# Designing an antibody Fv against a Telluria AAA domain-containing protein

The target is an AAA domain-containing protein from the Telluria group, possibly a single domain of it.

Target sequence: MAKAKKKSSEAAVFIYGPRGVGKTKNAEALMAHYGKSQALDYDHDTKPIPQDAIIFLLEPNPNFPRAIKFEDAMREAGLVE

The site consists mostly of loops and centres on a proline-rich stretch flanked by charged side chains. The binder is an antibody Fv.

Starting design: VH: QVQLTESGPGLVAPSQSLSITCTVSGFSDKYELDHWVRQPPGKGLEWLVVILYSGKAFYNSALKSRLSISKDNSKSQVFLKMNSLQTDDTAMYYCARGDTIEYWGQGTTLTVSS VL: DIELTQSPATLSVTPGDSVSLSCRASQSVDDLLHWYQQKSHESPRLLIKYADELESGIPSRFSGSGSGTDFTLSINSVETEDFGMYFCQQNNNGRFTFGGGTKLEIK

Binder residues are marked VH or VL, unmarked residues belong to the target, and numbering is sequential along each chain. Every structure and binding effect here comes from computation rather than experiment.

1. What does VH Tyr31→Met / VH Glu32→Leu / VH Asp99→Thr do to the starting design? It is predicted to stabilize the complex, and becomes the working design. VH Tyr31 lies against Tyr16, Gly17, Pro18, Pro60 and Lys69, whereas methionine meets Pro18 and Glu59. Neither acid has a steady partner, but VH Leu32 grazes Tyr16 and Pro60, and VH Thr99 rests on Pro65. The pose shifts: VH Leu33 reaches Pro62, VH Leu52 reaches Asn61 and the VH Tyr53 backbone hydrogen-bonds to Glu59, while VL Gly94 loses its backbone bond with Pro62. Shedding two acids may suit a surface of prolines and glutamate, though no single mutation can be credited here.

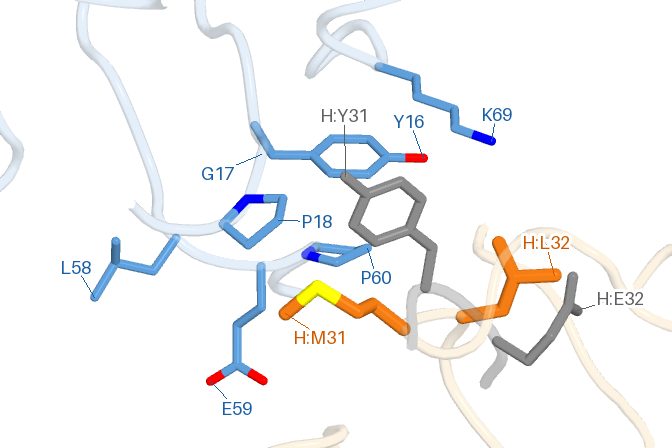
VH Tyr31→Met / VH Glu32→Leu near Tyr16, Pro18, Glu59 and Pro60, with old side chains gray, new ones orange and target residues blue. Here and below, any dashes link polar atoms that lie close in one sampled model; the text goes by what most predictions agree on, which may be fewer bonds.

2. How does VH Leu33→Arg / VL Tyr50→Lys / VL Asn91→Gly fare? It is predicted to destabilize the complex greatly. In the working design, VH Leu33 covers Pro60 and Pro62, VL Tyr50 hydrogen-bonds to the Pro65 backbone, and VL Asn91 brushes Pro62 and Pro65. The variant cannot be placed reliably, so its contacts are unknown. Putting charge against nonpolar proline rings is one plausible cost.

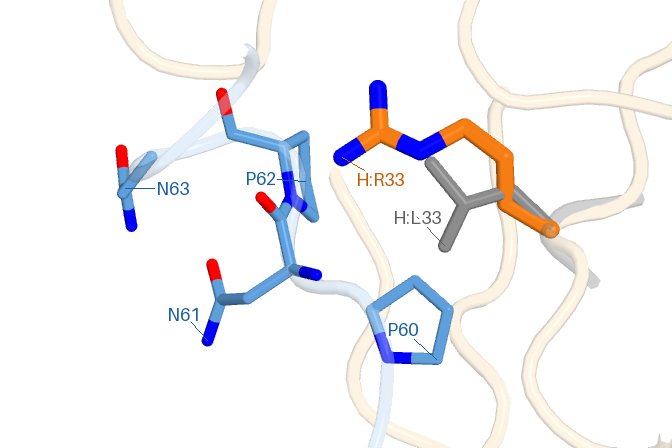
VH Leu33→Arg, laid onto the earlier pose, beside Pro60 and Pro62.

3. Does VH Phe58→Tyr make a difference? Predicted stability is about the same, so phenylalanine stays. Either ring sits on Pro62, and the tyrosine hydroxyl adds a hydrogen bond to Asn63. Such a bond may do little more than replace those both groups make with water.

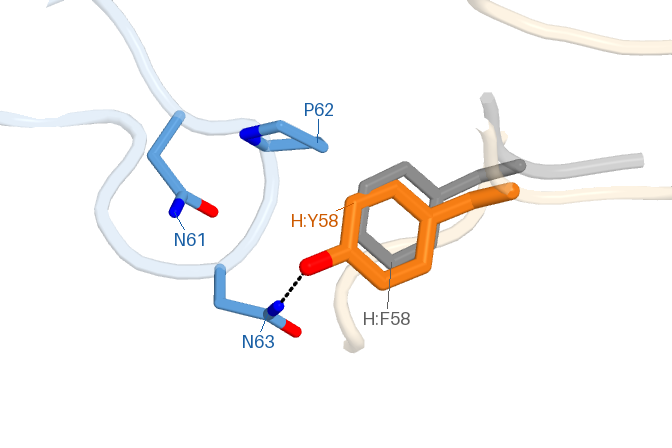
VH Phe58→Tyr with Asn61, Pro62 and Asn63.

4. What follows from VH Met31→Tyr / VH Leu32→Glu / VL Asn91→Val? The set is predicted to destabilize the complex and is dropped. VH Tyr31 contacts Pro60 as well as Pro18 and Glu59, and VH Glu32 grazes only Pro60. VL Val91 sits more firmly on Pro65 than asparagine does, and the VL Gly94 backbone bonds to Asn63. These added contacts do not explain the loss; restoring an acid with no charged partner may contribute.

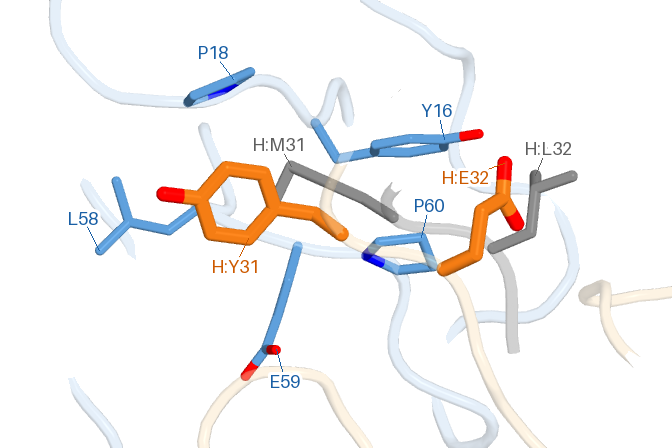
VH Met31→Tyr / VH Leu32→Glu near Tyr16, Pro18, Glu59 and Pro60.

5. What happens with VH Leu52→Tyr? A large destabilization is predicted. Leucine fits against Glu59, Asn61 and Pro62, while the tyrosine variant has no dependable binding arrangement. A broad, rigid ring probably cannot be accommodated so close to this loop.

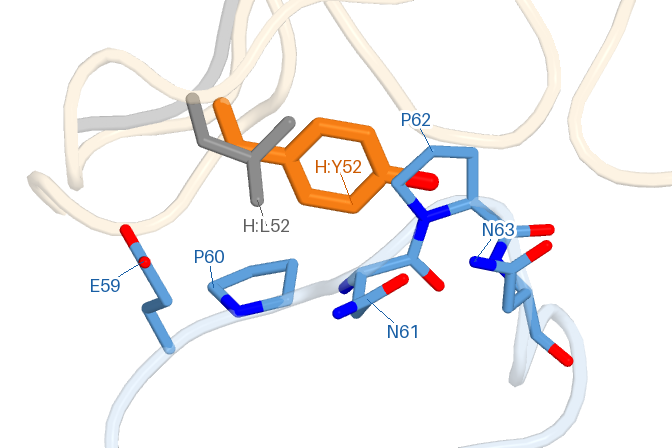
VH Leu52→Tyr, overlaid on the earlier pose, with Glu59, Asn61 and Pro62.

6. How does the complex respond to VH Asp29→Ile / VH Thr99→Phe / VL Asp30→Glu? It is predicted to be much less stable. Beforehand, VH Asp29 forms a salt bridge with Lys69, VH Thr99 rests on Pro65 and VL Asp30 just reaches Arg66; afterwards, the pose is uncertain. Isoleucine cannot keep the salt bridge, and phenylalanine may crowd the loop, but their effects cannot be separated.

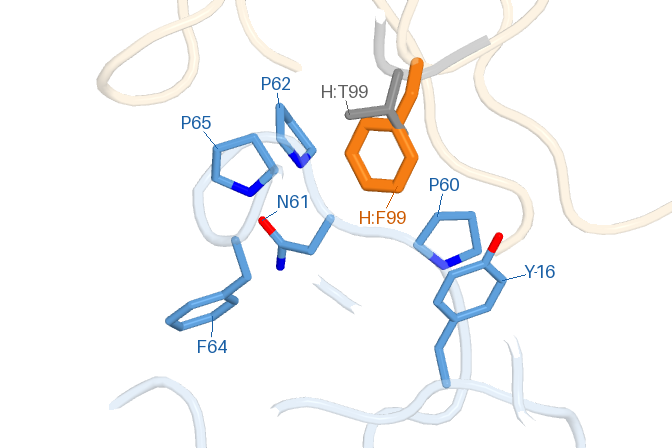
VH Thr99→Phe near Tyr16, Pro62, Phe64 and Pro65.

7. What is the effect of VL Asp31→Tyr? It is predicted to be roughly neutral and is not kept. The salt bridge to Arg66 gives way to ring packing on that residue, and neighbouring VL Asp30 takes over the charge pairing, which may compensate. Elsewhere, VH Phe58 gains contact with Asn63, while VH Leu33 loses Pro62, VH Leu52 loses Asn61 and VH Thr99 loses Pro65.

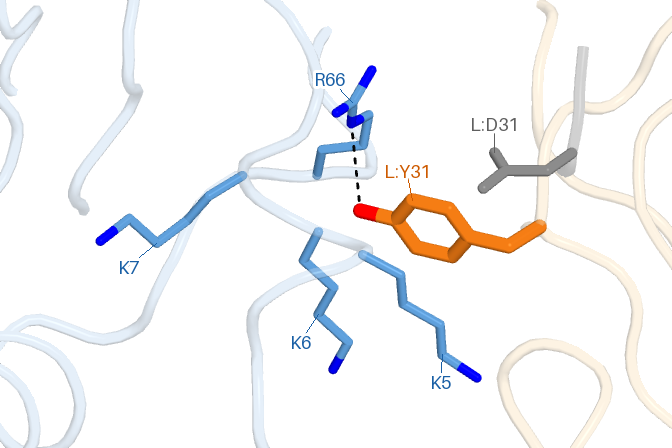
VL Asp31→Tyr with Lys5, Lys6, Lys7 and Arg66.

8. What does VH Met31→Tyr do on its own? It is predicted to destabilize the complex severely. Methionine touches Pro18 and Glu59, but tyrosine keeps only Pro18, and VH Leu52 loses Asn61. A flexible chain seems to fit here better than a ring. The same mutation is part of a smaller loss in design 4, so its cost probably depends on the surrounding residues.

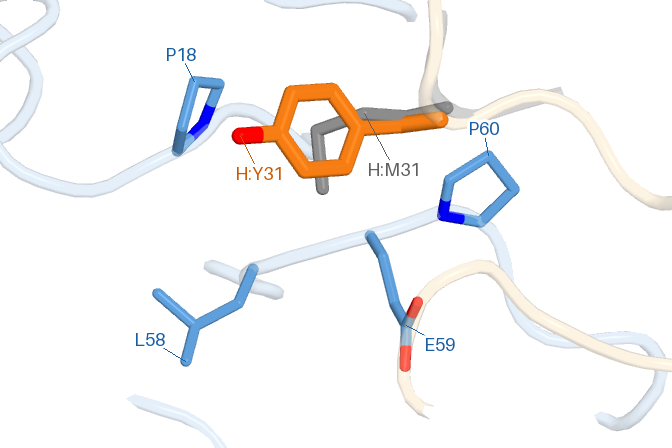
VH Met31→Tyr beside Pro18, Leu58, Glu59 and Pro60.

9. Where does VH Leu33→Met / VH Lys56→Asn / VL Asp31→Ile lead? Predicted stability falls sharply, and no trustworthy pose emerges. VH Lys56 has no steady target contact, so suspicion falls on the altered fit of VH Leu33 over Pro60 and Pro62, or on removing the VL Asp31 salt bridge to Arg66. Design 7 shows that this acid can be replaced, although isoleucine may behave differently from tyrosine.

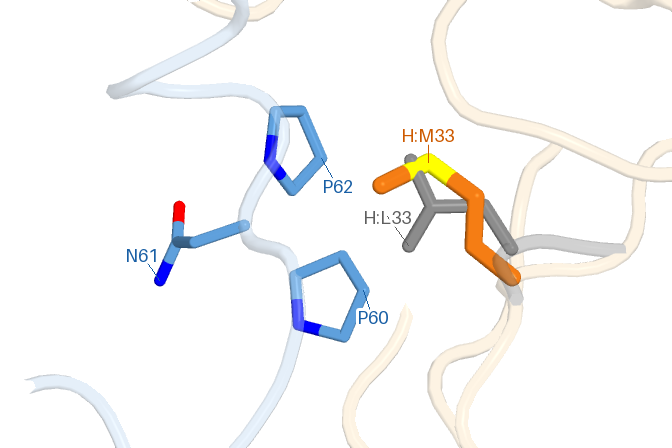
VH Leu33→Met with Pro60, Asn61 and Pro62.

10. How does VL Tyr50→Gln compare? It is predicted to stabilize the complex and joins the working design. Tyrosine hydrogen-bonds to the Pro65 backbone, whereas glutamine bonds to Lys5. A slimmer, flexible amide may suit this spot because it can accept a hydrogen bond from lysine without having to fit a ring beside the loop.

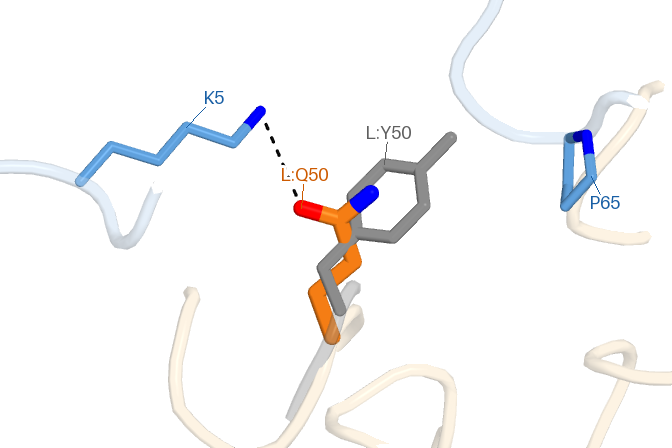
VL Tyr50→Gln with Lys5 and Pro65.

11. What comes of VH Asp29→Val / VH Leu52→Phe / VL Phe96→Pro? The combination is predicted to destabilize the complex strongly, leaving its geometry unresolved. It removes the acid paired with Lys69, replaces the leucine against Glu59, Asn61 and Pro62, and takes a VL aromatic ring off Pro62. Any of these could hurt, and the ring at VH position 52 echoes design 5.

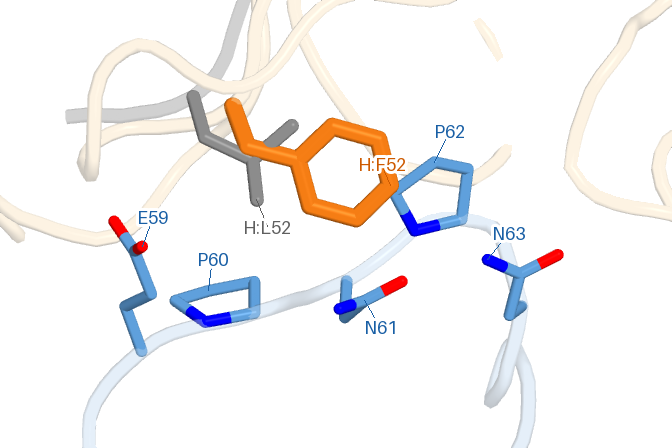
VH Leu52→Phe, placed on the earlier pose, near Glu59, Asn61 and Pro62.

12. What about VH Leu33→Asp? The modelled complex is far less stable. Leucine gives Pro60 and Pro62 a hydrophobic surface to lie on, and with aspartate no reliable pose is found. A short carboxylate would probably cover the rings poorly and give up water without gaining a partner.

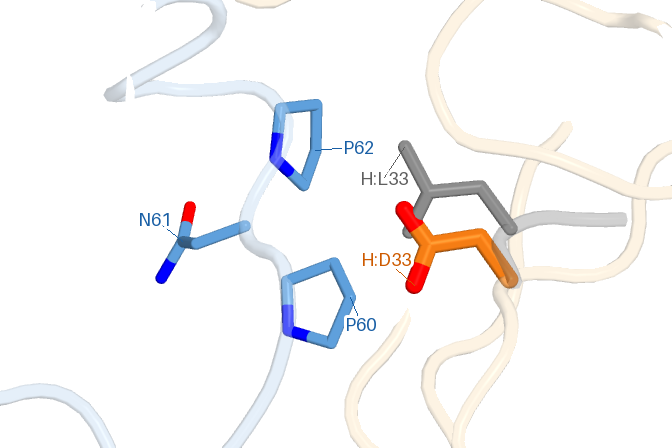
VH Leu33→Asp beside Pro60, Asn61 and Pro62.

13. How does VH Leu52→His turn out? It is predicted to destabilize the complex heavily. Leucine's contacts with Glu59, Asn61 and Pro62 give way to an uncertain pose. Histidine is smaller and more polar than tyrosine yet fares similarly, which suggests that ring shape is the difficulty.

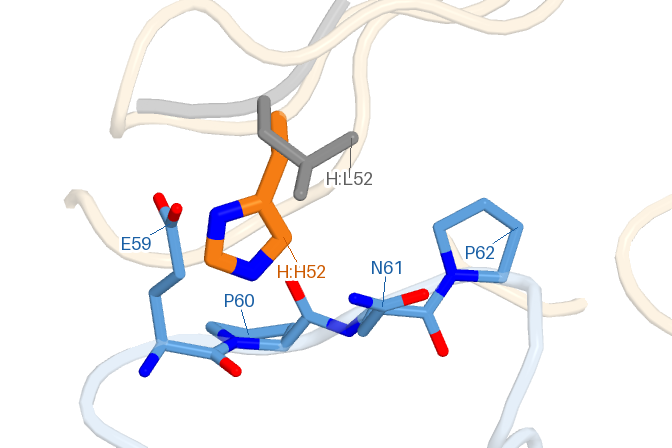
VH Leu52→His, superposed on the earlier pose, with Glu59 through Pro62.

14. What results from VL Leu32→Gln? A large loss of stability is predicted. Leucine lies against both Pro65 and Arg66, while glutamine retains only Pro65. VL Gly94 regains its backbone hydrogen bond with Pro62, apparently too little to compensate. Arginine has a hydrocarbon stem as well as a charged tip, so a nonpolar side chain may be best at spanning it and the proline.

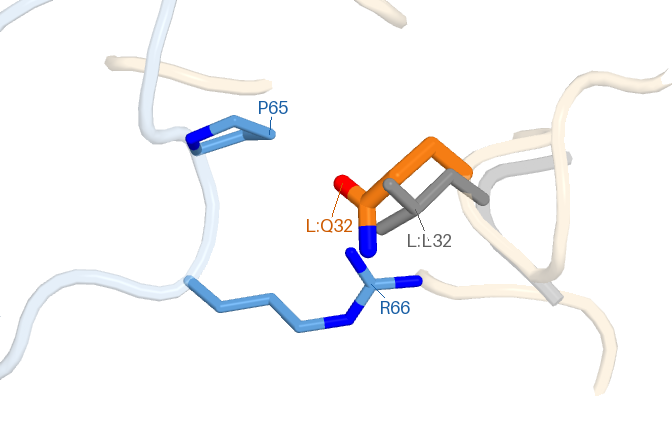
VL Leu32→Gln with Pro65 and Arg66.

15. What does VH Leu52→Gln bring? It is predicted to stabilize the complex and is carried forward. Glutamine keeps the packing on Glu59 and Pro62, gives up Asn61 and hydrogen-bonds to the Pro60 backbone. VH Val50 now meets Pro62, and VL Asp52 forms a salt bridge with Lys5. The slender chain probably fits where rings cannot, delivering its amide to a backbone carbonyl.

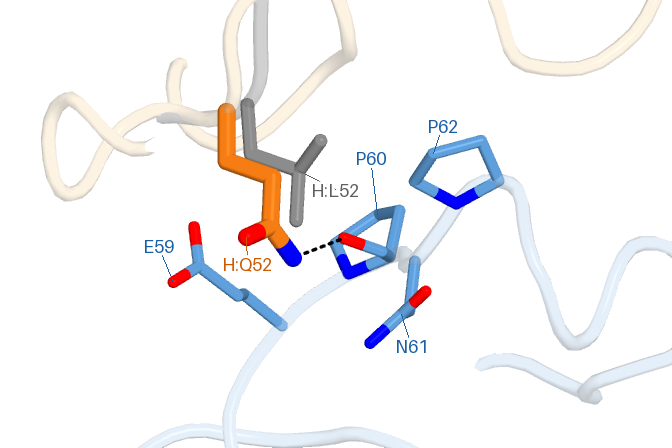
VH Leu52→Gln beside Glu59, Pro60, Asn61 and Pro62.

16. How does VL Asp30→Val / VL Leu32→Arg / VL Gly94→Gln perform? It is predicted to destabilize the complex greatly. VL Arg32 lacks leucine's contact with Pro65 and brings positive charge close to Arg66, while VL Val30 loses the acid's slight touch on that residue. VL Gln94 lies more fully on Pro62 and Asn63 than glycine does, but the salt bridge from VL Asp52 to Lys5 disappears. Charge repulsion is a likely contributor, though it is not isolated.

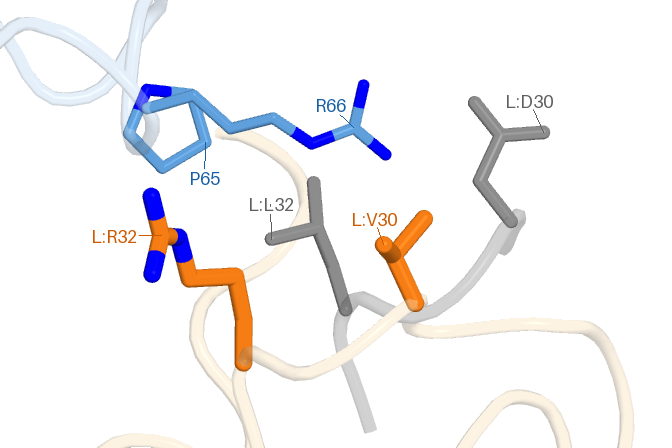
VL Leu32→Arg / VL Asp30→Val near Pro65 and Arg66.

17. What happens with VH Asp29→Glu / VH Leu33→Tyr / VL Gly94→Leu? Computed stability drops steeply. VH Glu29 preserves the Lys69 salt bridge, VH Tyr33 still covers Pro60 and Pro62 while bonding to the Pro60 backbone, and VL Leu94 rests on Pro62. The pose shifts, adding proline contacts for VH Met31, VH Thr99 and VL Gln50. However, VH Gln52 loses its Pro60 bond, and both it and VH Val50 leave Pro62. The larger side chains may displace a better arrangement.

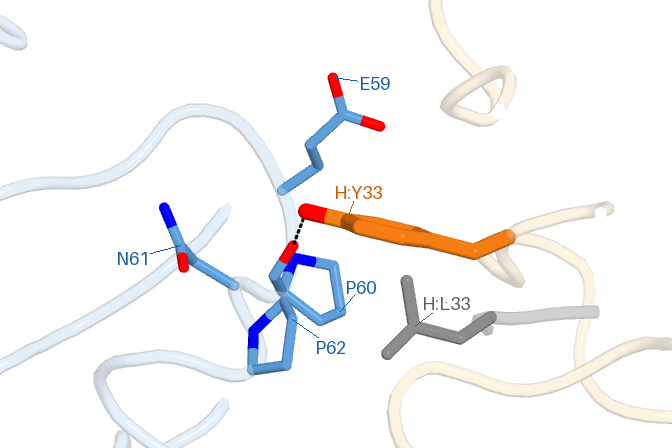
VH Leu33→Tyr with Glu59, Pro60 and Pro62.

18. What is the effect of VH Gln52→Gly? It is predicted to destabilize the complex, so glutamine stays. Without a side chain, the Pro60 hydrogen bond and Pro62 packing vanish, leaving a faint contact with Glu59, and VL Asp52 loses Lys5. This position seems to need filling as well as freedom from crowding.

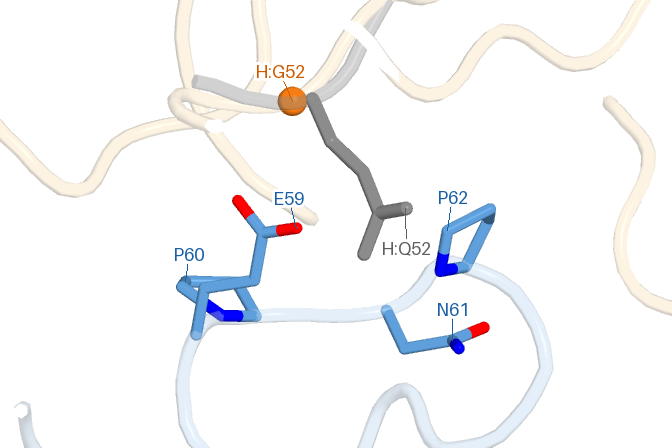
VH Gln52→Gly beside Glu59, Pro60 and Pro62.

The best overall is design 15, which carries VH Tyr31→Met / VH Glu32→Leu / VH Leu52→Gln / VH Asp99→Thr / VL Tyr50→Gln. It is predicted to form a far more stable complex than the starting design, with a confidently modelled interface.

Final design: VH: QVQLTESGPGLVAPSQSLSITCTVSGFSDKMLLDHWVRQPPGKGLEWLVVIQYSGKAFYNSALKSRLSISKDNSKSQVFLKMNSLQTDDTAMYYCARGTTIEYWGQGTTLTVSS VL: DIELTQSPATLSVTPGDSVSLSCRASQSVDDLLHWYQQKSHESPRLLIKQADELESGIPSRFSGSGSGTDFTLSINSVETEDFGMYFCQQNNNGRFTFGGGTKLEIK

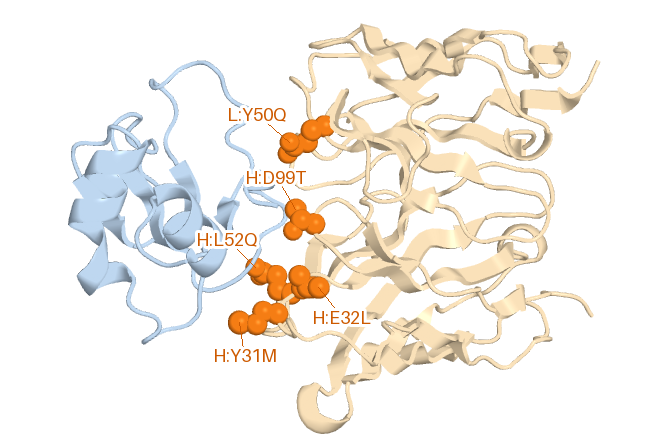
The whole final complex, with the target pale blue, the binder pale orange and side chains that differ from the start as orange spheres.

Against this target, the predictions favor close, largely nonpolar packing around the prolines. VH Leu33 covers Pro60 and Pro62, joined on Pro62 by VH Val50, VL Phe96 and VH Phe58, where tyrosine serves about equally well. VH Thr99 and VL Leu32 meet Pro65, with the leucine extending to Arg66. Flexible side chains are preferred near Glu59: methionine at VH 31, and glutamine at VH 52 to reach the Pro60 backbone, while VH Tyr53 and VH Ser54 hydrogen-bond to the glutamate itself.

Around this centre, the favored design meets positive charges with acids, pairing VH Asp29 with Lys69, VL Asp31 with Arg66, VL Asp52 with Lys5 and VL Glu53 with Lys3, although VL 31 tolerates tyrosine. Glutamine is preferred to tyrosine at VL 50. The predictions argue against rings or glycine at VH 52, tyrosine at VH 31, charge at VH 33 and polar replacements for VL Leu32, and they give little reason to add contacts at the expense of the central fit.